The surface we want to cover has a strand whose backbone is open for hydrogen bonding, a helical face beside it that mixes greasy and charged side chains, and a few loops around the rim. It belongs to a HIT family protein. Every structure and binding outcome you will meet here is a computed prediction, and nothing has been measured at the bench.

Here is the target: MSGCVFCGIVAGEVPAFTVTDEPDGVAFLDTRPVFKGHVLVVPRTHLVTIADLPAETLPGYFRLVRRIAVAVQSGLGSGGTFVAMNNTVSQSVPHLHTHVVPRTKGDGLRGFFWPRTRYADDDEAKGFAERISAALA

And here is our starting minibinder, 89 residues long: MEEIRKRFREALKGVPLSELPKSAEKAKEIILMEAEDYDEAEKFLIVFTEVAIDYLKERGVENYSLIASFYRKDGKIRLGFSISYDPNQ

Predicted complex (target, then binder):
Amino acid sequence: MSGCVFCGIVAGEVPAFTVTDEPDGVAFLDTRPVFKGHVLVVPRTHLVTIADLPAETLPGYFRLVRRIAVAVQSGLGSGGTFVAMNNTVSQSVPHLHTHVVPRTKGDGLRGFFWPRTRYADDDEAKGFAERISAALA
Amino acid sequence: MEEIRKRFREALKGVPLSELPKSAEKAKEIILMEAEDYDEAEKFLIVFTEVAIDYLKERGVENYSLIASFYRKDGKIRLGFSISYDPNQ
């Protein structure tokens, strides 16, 4: 909890470009996206891997993941989404986070660790967050 | 959900760890599903996650990635699921 940046975002103590903040989790933009519109979905409790997520909370958490995947596609006009989570390996923040990455035909994505891009400024990031948020059902 | 869970278990049961992709980059879909709506797609996500965790735990694996692709095509939702695991991690 203390010293975890994602716990800070969940608590409202660390700023983020938040897409939605709900009992089942918080969704916000990755600041170093694979492609613009790359969202992270995290549980509100400090849990490290998917194996740590209590079984009774799985449906609510993945309902949020599904809703984000749909909103990314419809809100940004992408062709689809890539959804993945790393458990222990390649997990730079040890708080469970599910990546939801917009995909477009021919975008060149090969695996999860491609060179990152960046938003031009905070207004661009805010715009992506708002478009995804507005597309949430 | 029991019928869906049985299908996922059967699909993974015959896959040895050595045949799993070693990175998400090389991941090929192990399980393909079509959902009629997003409620069914959500069930597939949940069941895949549960079954994949059990499959990996049974084999002593703690370091892995779970992968899903979502596409809307021809009025249906297509989902592809995979697992990656690198034993050198």

The starting design cannot be placed on the target with any certainty. Each mutant is made from the running best, and every change is in the binder.

We begin with tyrosine 64 to asparagine and tyrosine 71 to tryptophan, both in the binder's second strand. Versus the start, this mutant is predicted to bind far better, and it becomes the running best. Asn64 pairs its backbone with the target's Asn87 and makes a further hydrogen bond to it. Farther along, Trp71 lies against the target's Gly79, Gly80, Arg103, Thr104 and Lys105. The strand now looks fastened at both ends, though we cannot divide the credit from this mutant alone.

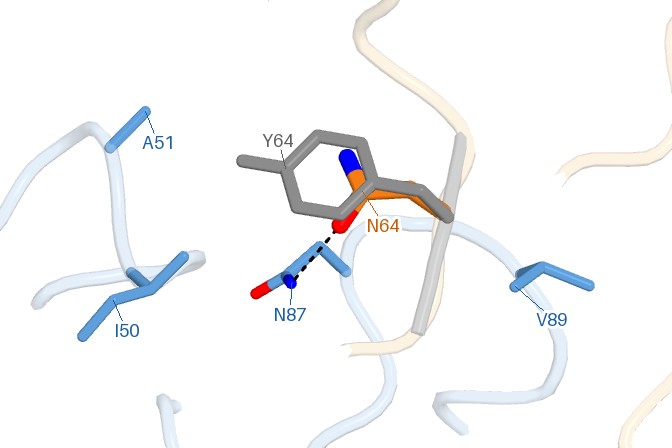
Tyrosine 64 to asparagine beside target Ile50, Ala51, Asn87 and Val89, with the old side chain gray, the new one orange and target residues blue. The close-ups each come from a single predicted structure, whose polar contacts are dashed; the description keeps to bonds found in a majority of the models.

Now take isoleucine 46 to phenylalanine, in the second helix, with tryptophan 71 to aspartate. Assuming the binder acquires both, the complex is expected to be far less stable. Ile46 had rested against the target's Leu58 and Pro59, and now the whole binder lacks a reliable placement. A bulky ring may crowd that helical face, a small acid may be a poor substitute for the broad indole, or both.

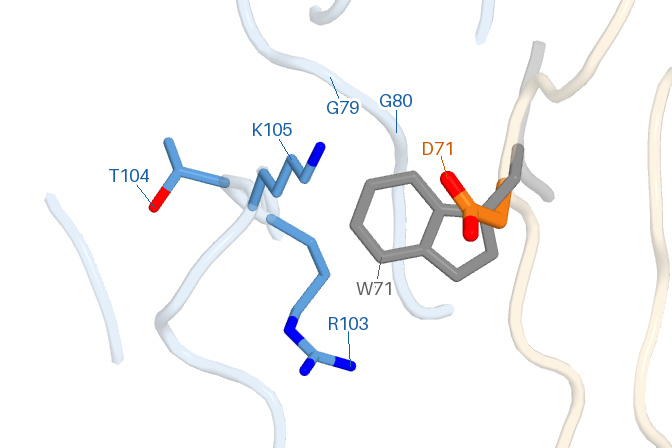
Tryptophan 71 to aspartate, with target Gly79, Gly80, Arg103, Thr104 and Lys105.

The phenylalanine 70 to leucine mutant, modelled with the target, is seemingly a much stronger binder, and we keep it. This strand position holds its backbone bond to the target's Thr81 but gives up contact with Val83. Meanwhile the binder's Ile46 replaces its Leu45 against target Phe62, and its Ile53 reaches target Ala51. Perhaps the smaller side chain lets the helix settle more snugly.

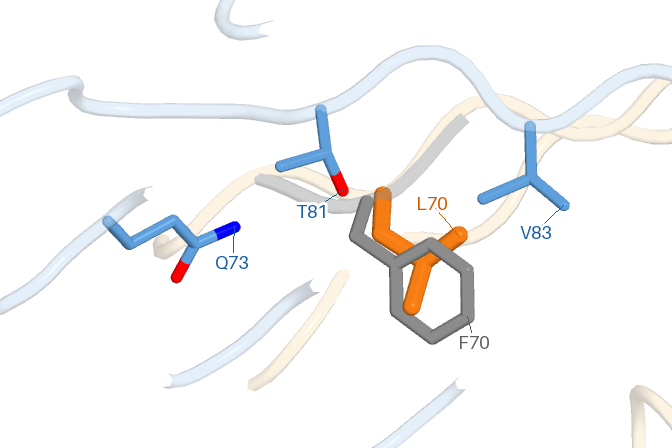
Phenylalanine 70 to leucine, near target Gln73, Thr81 and Val83.

Versus the running best, tyrosine 38 to phenylalanine with leucine 70 to glycine is predicted to bind far worse. No trustworthy arrangement emerges. Tyr38, in the second helix, had touched the target's Arg66 and Val70 and hydrogen bonded to Gln73. Phenylalanine lacks the hydroxyl for such a bond, and glycine tends to loosen a strand, so either could contribute.

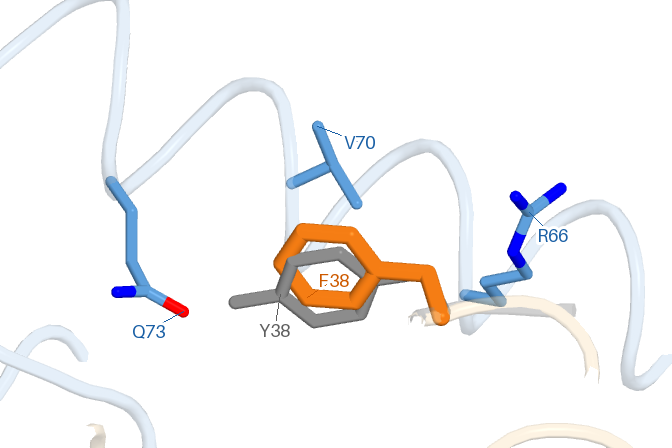
Tyrosine 38 to phenylalanine, with target Arg66, Val70 and Gln73.

Suppose the binder acquires glutamate 62 to tyrosine, in a loop, and isoleucine 67 to alanine, in the strand. The complex is computed to be more stable, and both changes go forward. Either residue at 62 only grazes the target's Asn87 and Thr88. Ile67 had touched target Phe82 and Phe112, whereas Ala67 touches Phe82 and Ala84. A methyl group may fit more easily where the strands meet, but its effect is not isolated.

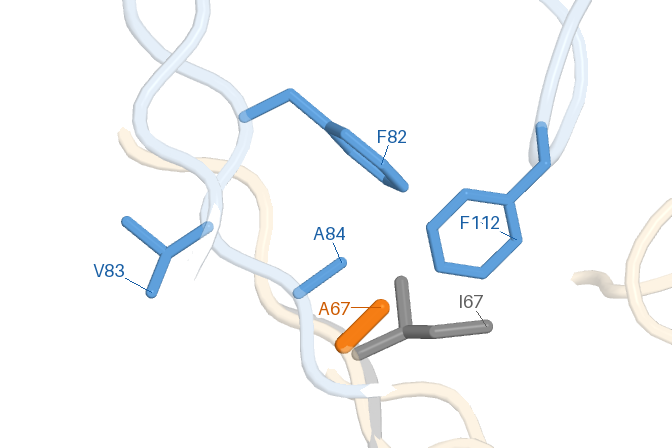
Isoleucine 67 to alanine, among target Phe82, Val83, Ala84 and Phe112.

With alanine 67 to tryptophan and alanine 68 to histidine, the modelled mutant looks a much weaker binder. Ala67 had nestled against the target's Phe82 and Ala84, while Ala68 paired backbones with target Val83. Now the binder finds no dependable position, plausibly because large rings keep the strands from closing together.

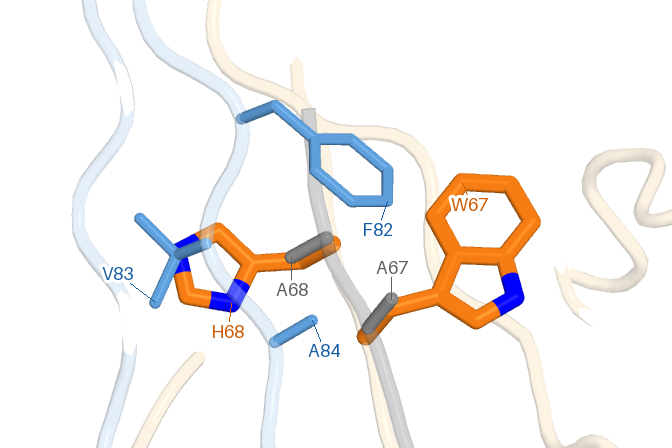
Alanine 67 to tryptophan and alanine 68 to histidine, opposite target Phe82, Val83 and Ala84.

What about changing asparagine 64 to tyrosine, the starting residue? Against the running best, it is predicted to bind worse. Tyrosine keeps the same kinds of contact with the target's Asn87. Elsewhere, the binder's Asp86 leaves target Val89, while its Ser65 and Ala67 gain target Phe112. So asparagine has value on its own, although the contacts do not clearly say why.

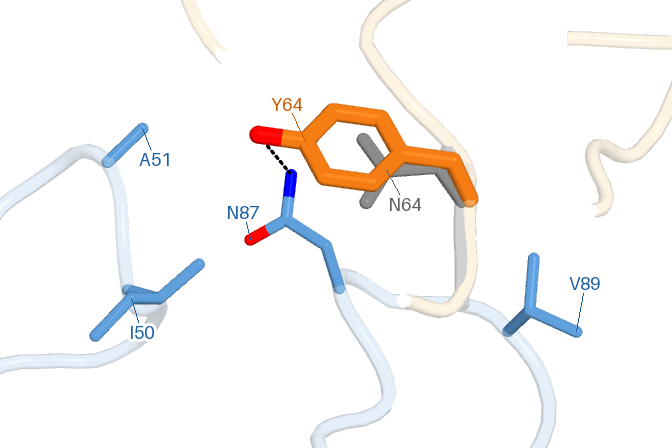
Asparagine 64 to tyrosine, with target Ile50, Ala51, Asn87 and Val89.

If the binder takes on tyrosine 62 to leucine and leucine 70 to phenylalanine, we get a complex predicted to be less stable. Position 62 stays at the fringe. Phe70 regains the target's Val83, but the binder's Ile46 loses target Phe62 and its Ile53 loses target Ala51. Those very contacts arrived with Leu70, which supports the idea that a ring here disturbs the seating of the helix.

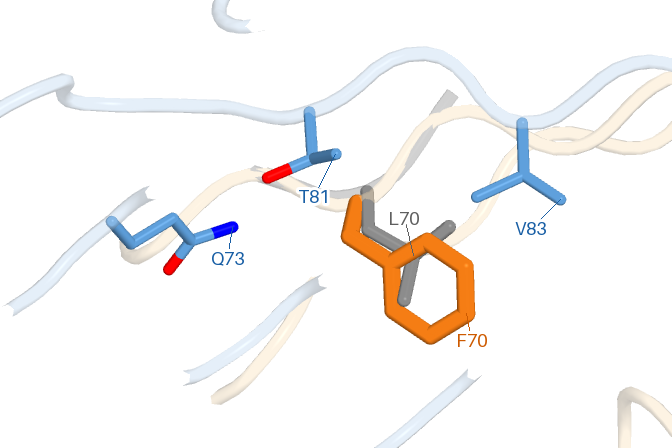
Leucine 70 to phenylalanine, beside target Gln73, Thr81 and Val83.

The leucine 70 to alanine mutant appears, as modelled, to be a far weaker binder. The backbone bond to target Thr81 survives, but the binder's Arg72 loses its backbone pairing with target Gly79. Since both phenylalanine and alanine fall short of leucine, I infer that this position needs an intermediate size, enough to support the end of the strand without crowding.

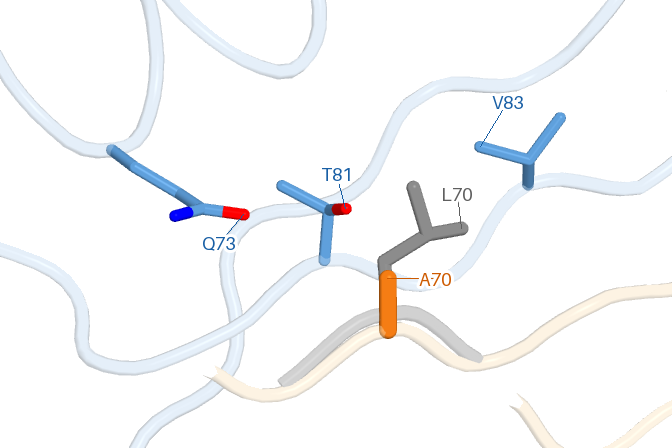
Leucine 70 to alanine, beside target Gln73, Thr81 and Val83.

Over in the helix, we have glutamate 42 to aspartate and isoleucine 46 to leucine. Versus the running best, predicted binding is far worse. Glu42 had formed salt bridges with the target's Arg63 and Arg66, and the shorter aspartate bridges only to Arg66. Leu46 keeps target Leu58 and Pro59 but misses Phe62. The binder also loses the Asp39 salt bridge to target Arg66 and the Tyr38 hydrogen bond to target Gln73. Charge and greasiness are conserved here, so reach and shape probably matter.

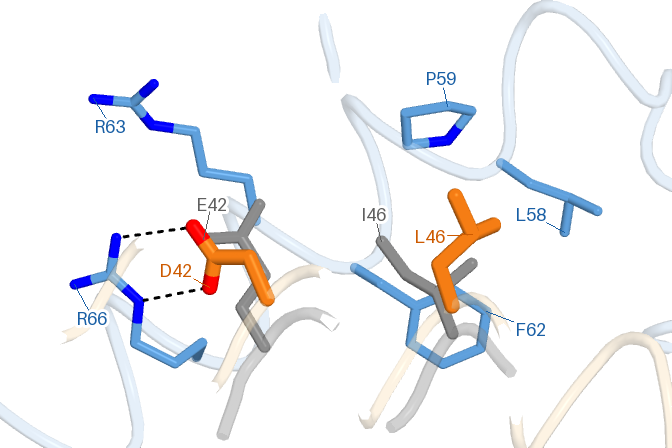
Glutamate 42 to aspartate and isoleucine 46 to leucine, facing target Leu58, Pro59, Phe62, Arg63 and Arg66.

Assuming the binder acquires tryptophan 71 to glutamate, the complex is expected to be less stable. Glutamate merely brushes the target's Gly79 and Gly80 and abandons the stretch from Arg103 to Lys105. The binder's Arg72 also loses its backbone bond to Gly79. You might think an acid would suit those basic neighbours, but glycines leave backbone exposed, and a flat ring seems the better cover.

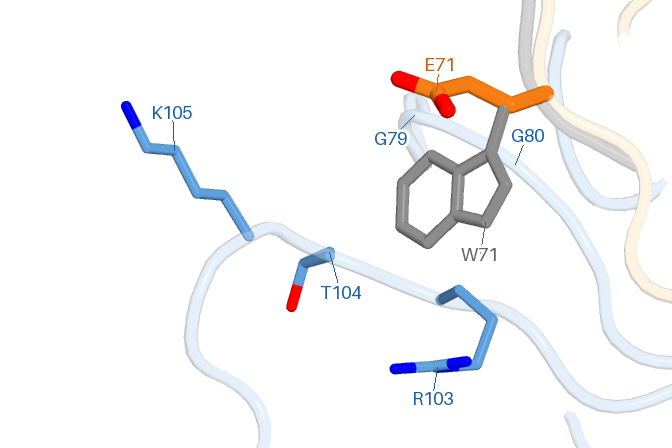
Tryptophan 71 to glutamate, with target Gly79, Gly80, Arg103, Thr104 and Lys105.

A mutant carrying tyrosine 38 to phenylalanine and threonine 49 to serine, both in the helix, is modelled as a seemingly weaker binder. Phe38 keeps the target's Val70 but loses Arg66 and the hydrogen bond to Gln73. Ser49 keeps target Phe62 but loses Ile50. Removing a hydroxyl and a methyl thins the interface at both sites, and we cannot tell which costs more.

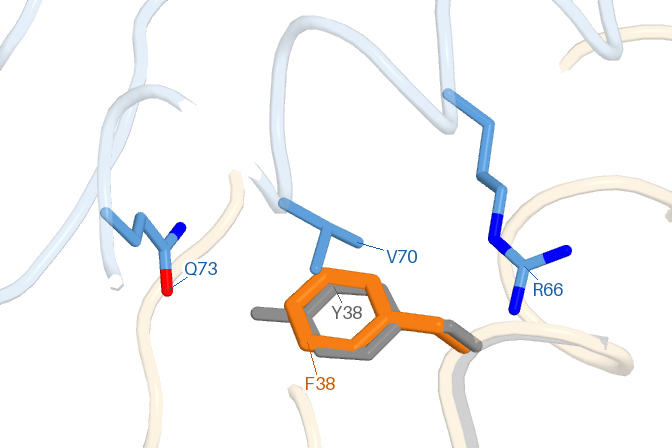
Tyrosine 38 to phenylalanine, near target Arg66, Val70 and Gln73.

Compared with the running best, asparagine 63 to leucine is predicted to bind far worse. Asn63, in the loop leading into the strand, had leaned on the target's Thr88. Leucine leaves it and only skims target Ile50 and Asn87. Next door, the binder's Asn64 loses close contact with Asn87, and its hydrogen bonding rearranges. Asparagine readily adopts turn conformations, so it may shape the entry to the strand.

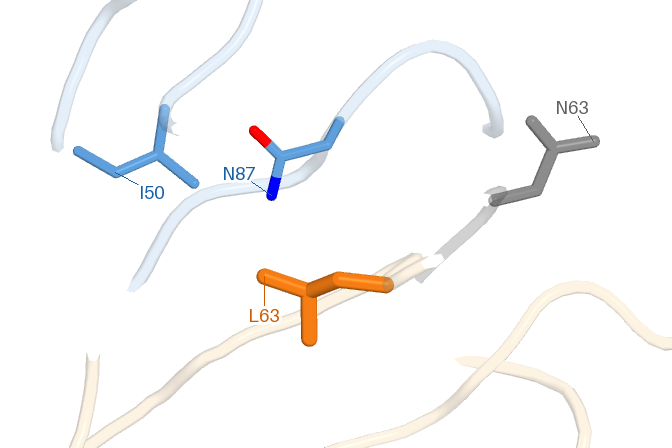
Asparagine 63 to leucine near target Ile50 and Asn87, with the old binder laid onto the new pose.

Give the binder alanine 24 to proline, in another loop, and the complex is computed to be more stable. This becomes the running best. Alanine had simply touched the target's Phe112. Proline keeps that contact, adds target Val89, and gains a backbone hydrogen bond with Phe112. Having no amide hydrogen, proline must accept that bond through its carbonyl, and its ring may hold the loop in a suitable shape.

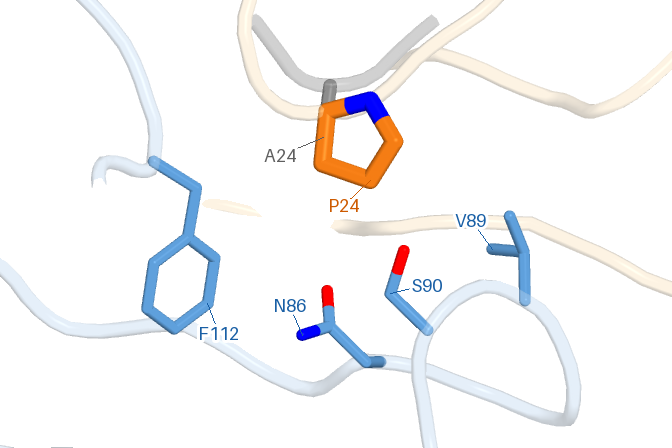
Alanine 24 to proline, with target Asn86, Val89, Ser90 and Phe112.

Next come leucine 66 to tyrosine, in the strand, and glutamine 89 to histidine, at the binder's tail. Modelled with the target, this mutant seems a weaker binder. Tyr66 preserves backbone pairing with target Met85 and adds contact with Ile50 and Met85, while binder position 89 still scarcely meets target Thr88. However, the binder's Pro24 loses its Val89 contact and its bond to Phe112 on the target. Extra bulk may gain local contact at a distant cost.

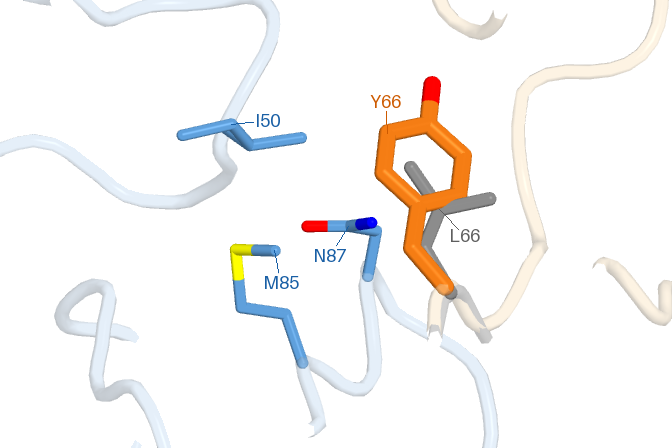
Leucine 66 to tyrosine, beside target Ile50, Met85 and Asn87.

Versus the running best, leucine 45 to tryptophan with asparagine 64 to serine is predicted to bind far worse. In the running best, the helix residue Leu45 is back against target Phe62, and tryptophan extends that contact to Val65, Val83 and Met85. Ser64 still hydrogen bonds to target Asn87 but fits less closely. The binder's Ile53, Asn63 and Arg72 all lose contacts, so the large ring may be wedging the partners apart, though serine could share the blame.

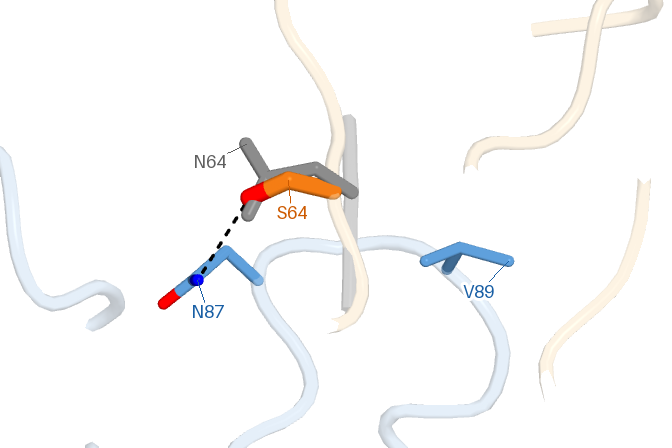
Asparagine 64 to serine, with target Asn87 and Val89.

Should the binder acquire asparagine 64 to tryptophan and leucine 70 to isoleucine, the complex is expected to be far less stable. Trp64 reaches target Ile50 and keeps backbone pairing with Asn87, but forfeits the additional hydrogen bond. Leu70 by now touches target Val83 and bonds through its backbone to Gln73 as well as Thr81, whereas isoleucine retains only the Thr81 bond. Both ends of the strand seem compromised.

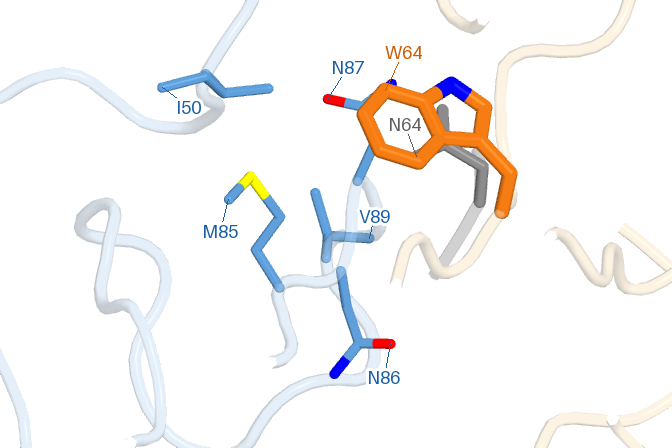
Asparagine 64 to tryptophan, among target Ile50, Met85, Asn86, Asn87 and Val89.

The asparagine 63 to valine mutant, modelled in the complex, is seemingly a much weaker binder. Valine trades the target's Thr88 for Asn87, and the binder's Pro24, Leu45 and Ile53 lose target Val89, Phe62 and Ala51 respectively. As with leucine, a greasy side chain in this loop appears to shift the wider interface.

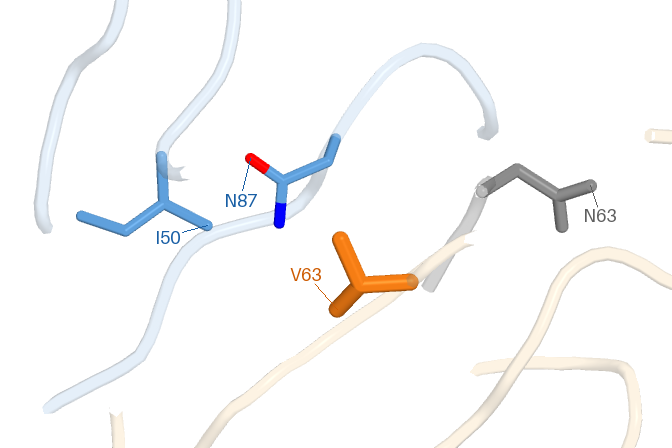
Asparagine 63 to valine near target Ile50 and Asn87, with the old binder laid onto the new pose.

The overall best, then, is the mutant that brought in Pro24, which also carries Tyr62, Asn64, Ala67, Leu70 and Trp71. It is predicted to bind far better than the start, with a confidently modelled interface.

Its sequence is: MEEIRKRFREALKGVPLSELPKSPEKAKEIILMEAEDYDEAEKFLIVFTEVAIDYLKERGVYNNSLAASLWRKDGKIRLGFSISYDPNQ

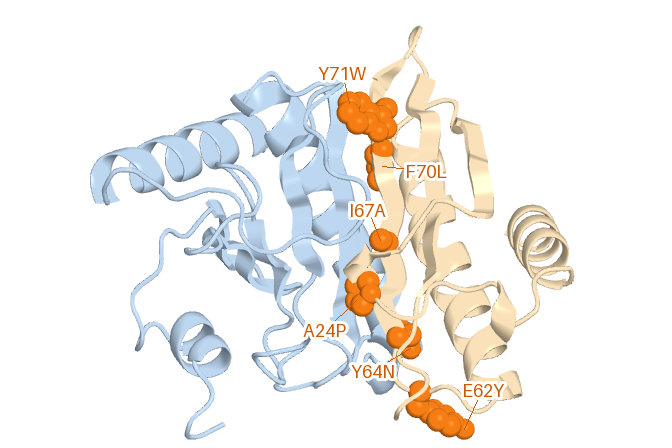
The whole final complex, with the target pale blue, the binder pale orange and side chains that differ from the start as orange spheres.

So what does this target want? The predictions favor a binder strand, from position 64 to 72, that pairs its backbone with the target from Asn87 to Gly79. They favor asparagines at 63 and 64 on the way in, small residues at 67 and 68, a medium-sized leucine at 70, and a broad tryptophan at 71 over the target's glycines. A proline at binder position 24 adds a hold on target Val89 and Phe112.

Along the binder's helix, the evidence comes from paired changes and modelled contacts, so it is less direct. There the favored design offers Tyr38 to target Gln73, Asp39 and Glu42 to the target's arginines, and Leu45, Ile46, Thr49 and Ile53 to the greasy patch around target Ile50 and Phe62.

The predictions argue against greasy residues at binder position 63, acids at 71, and much larger or smaller residues at 70. More tentatively, they disfavor a shortened acid at 42 and big rings in the middle of the strand or at 45 and 46, where added contact can come at the expense of the fit elsewhere.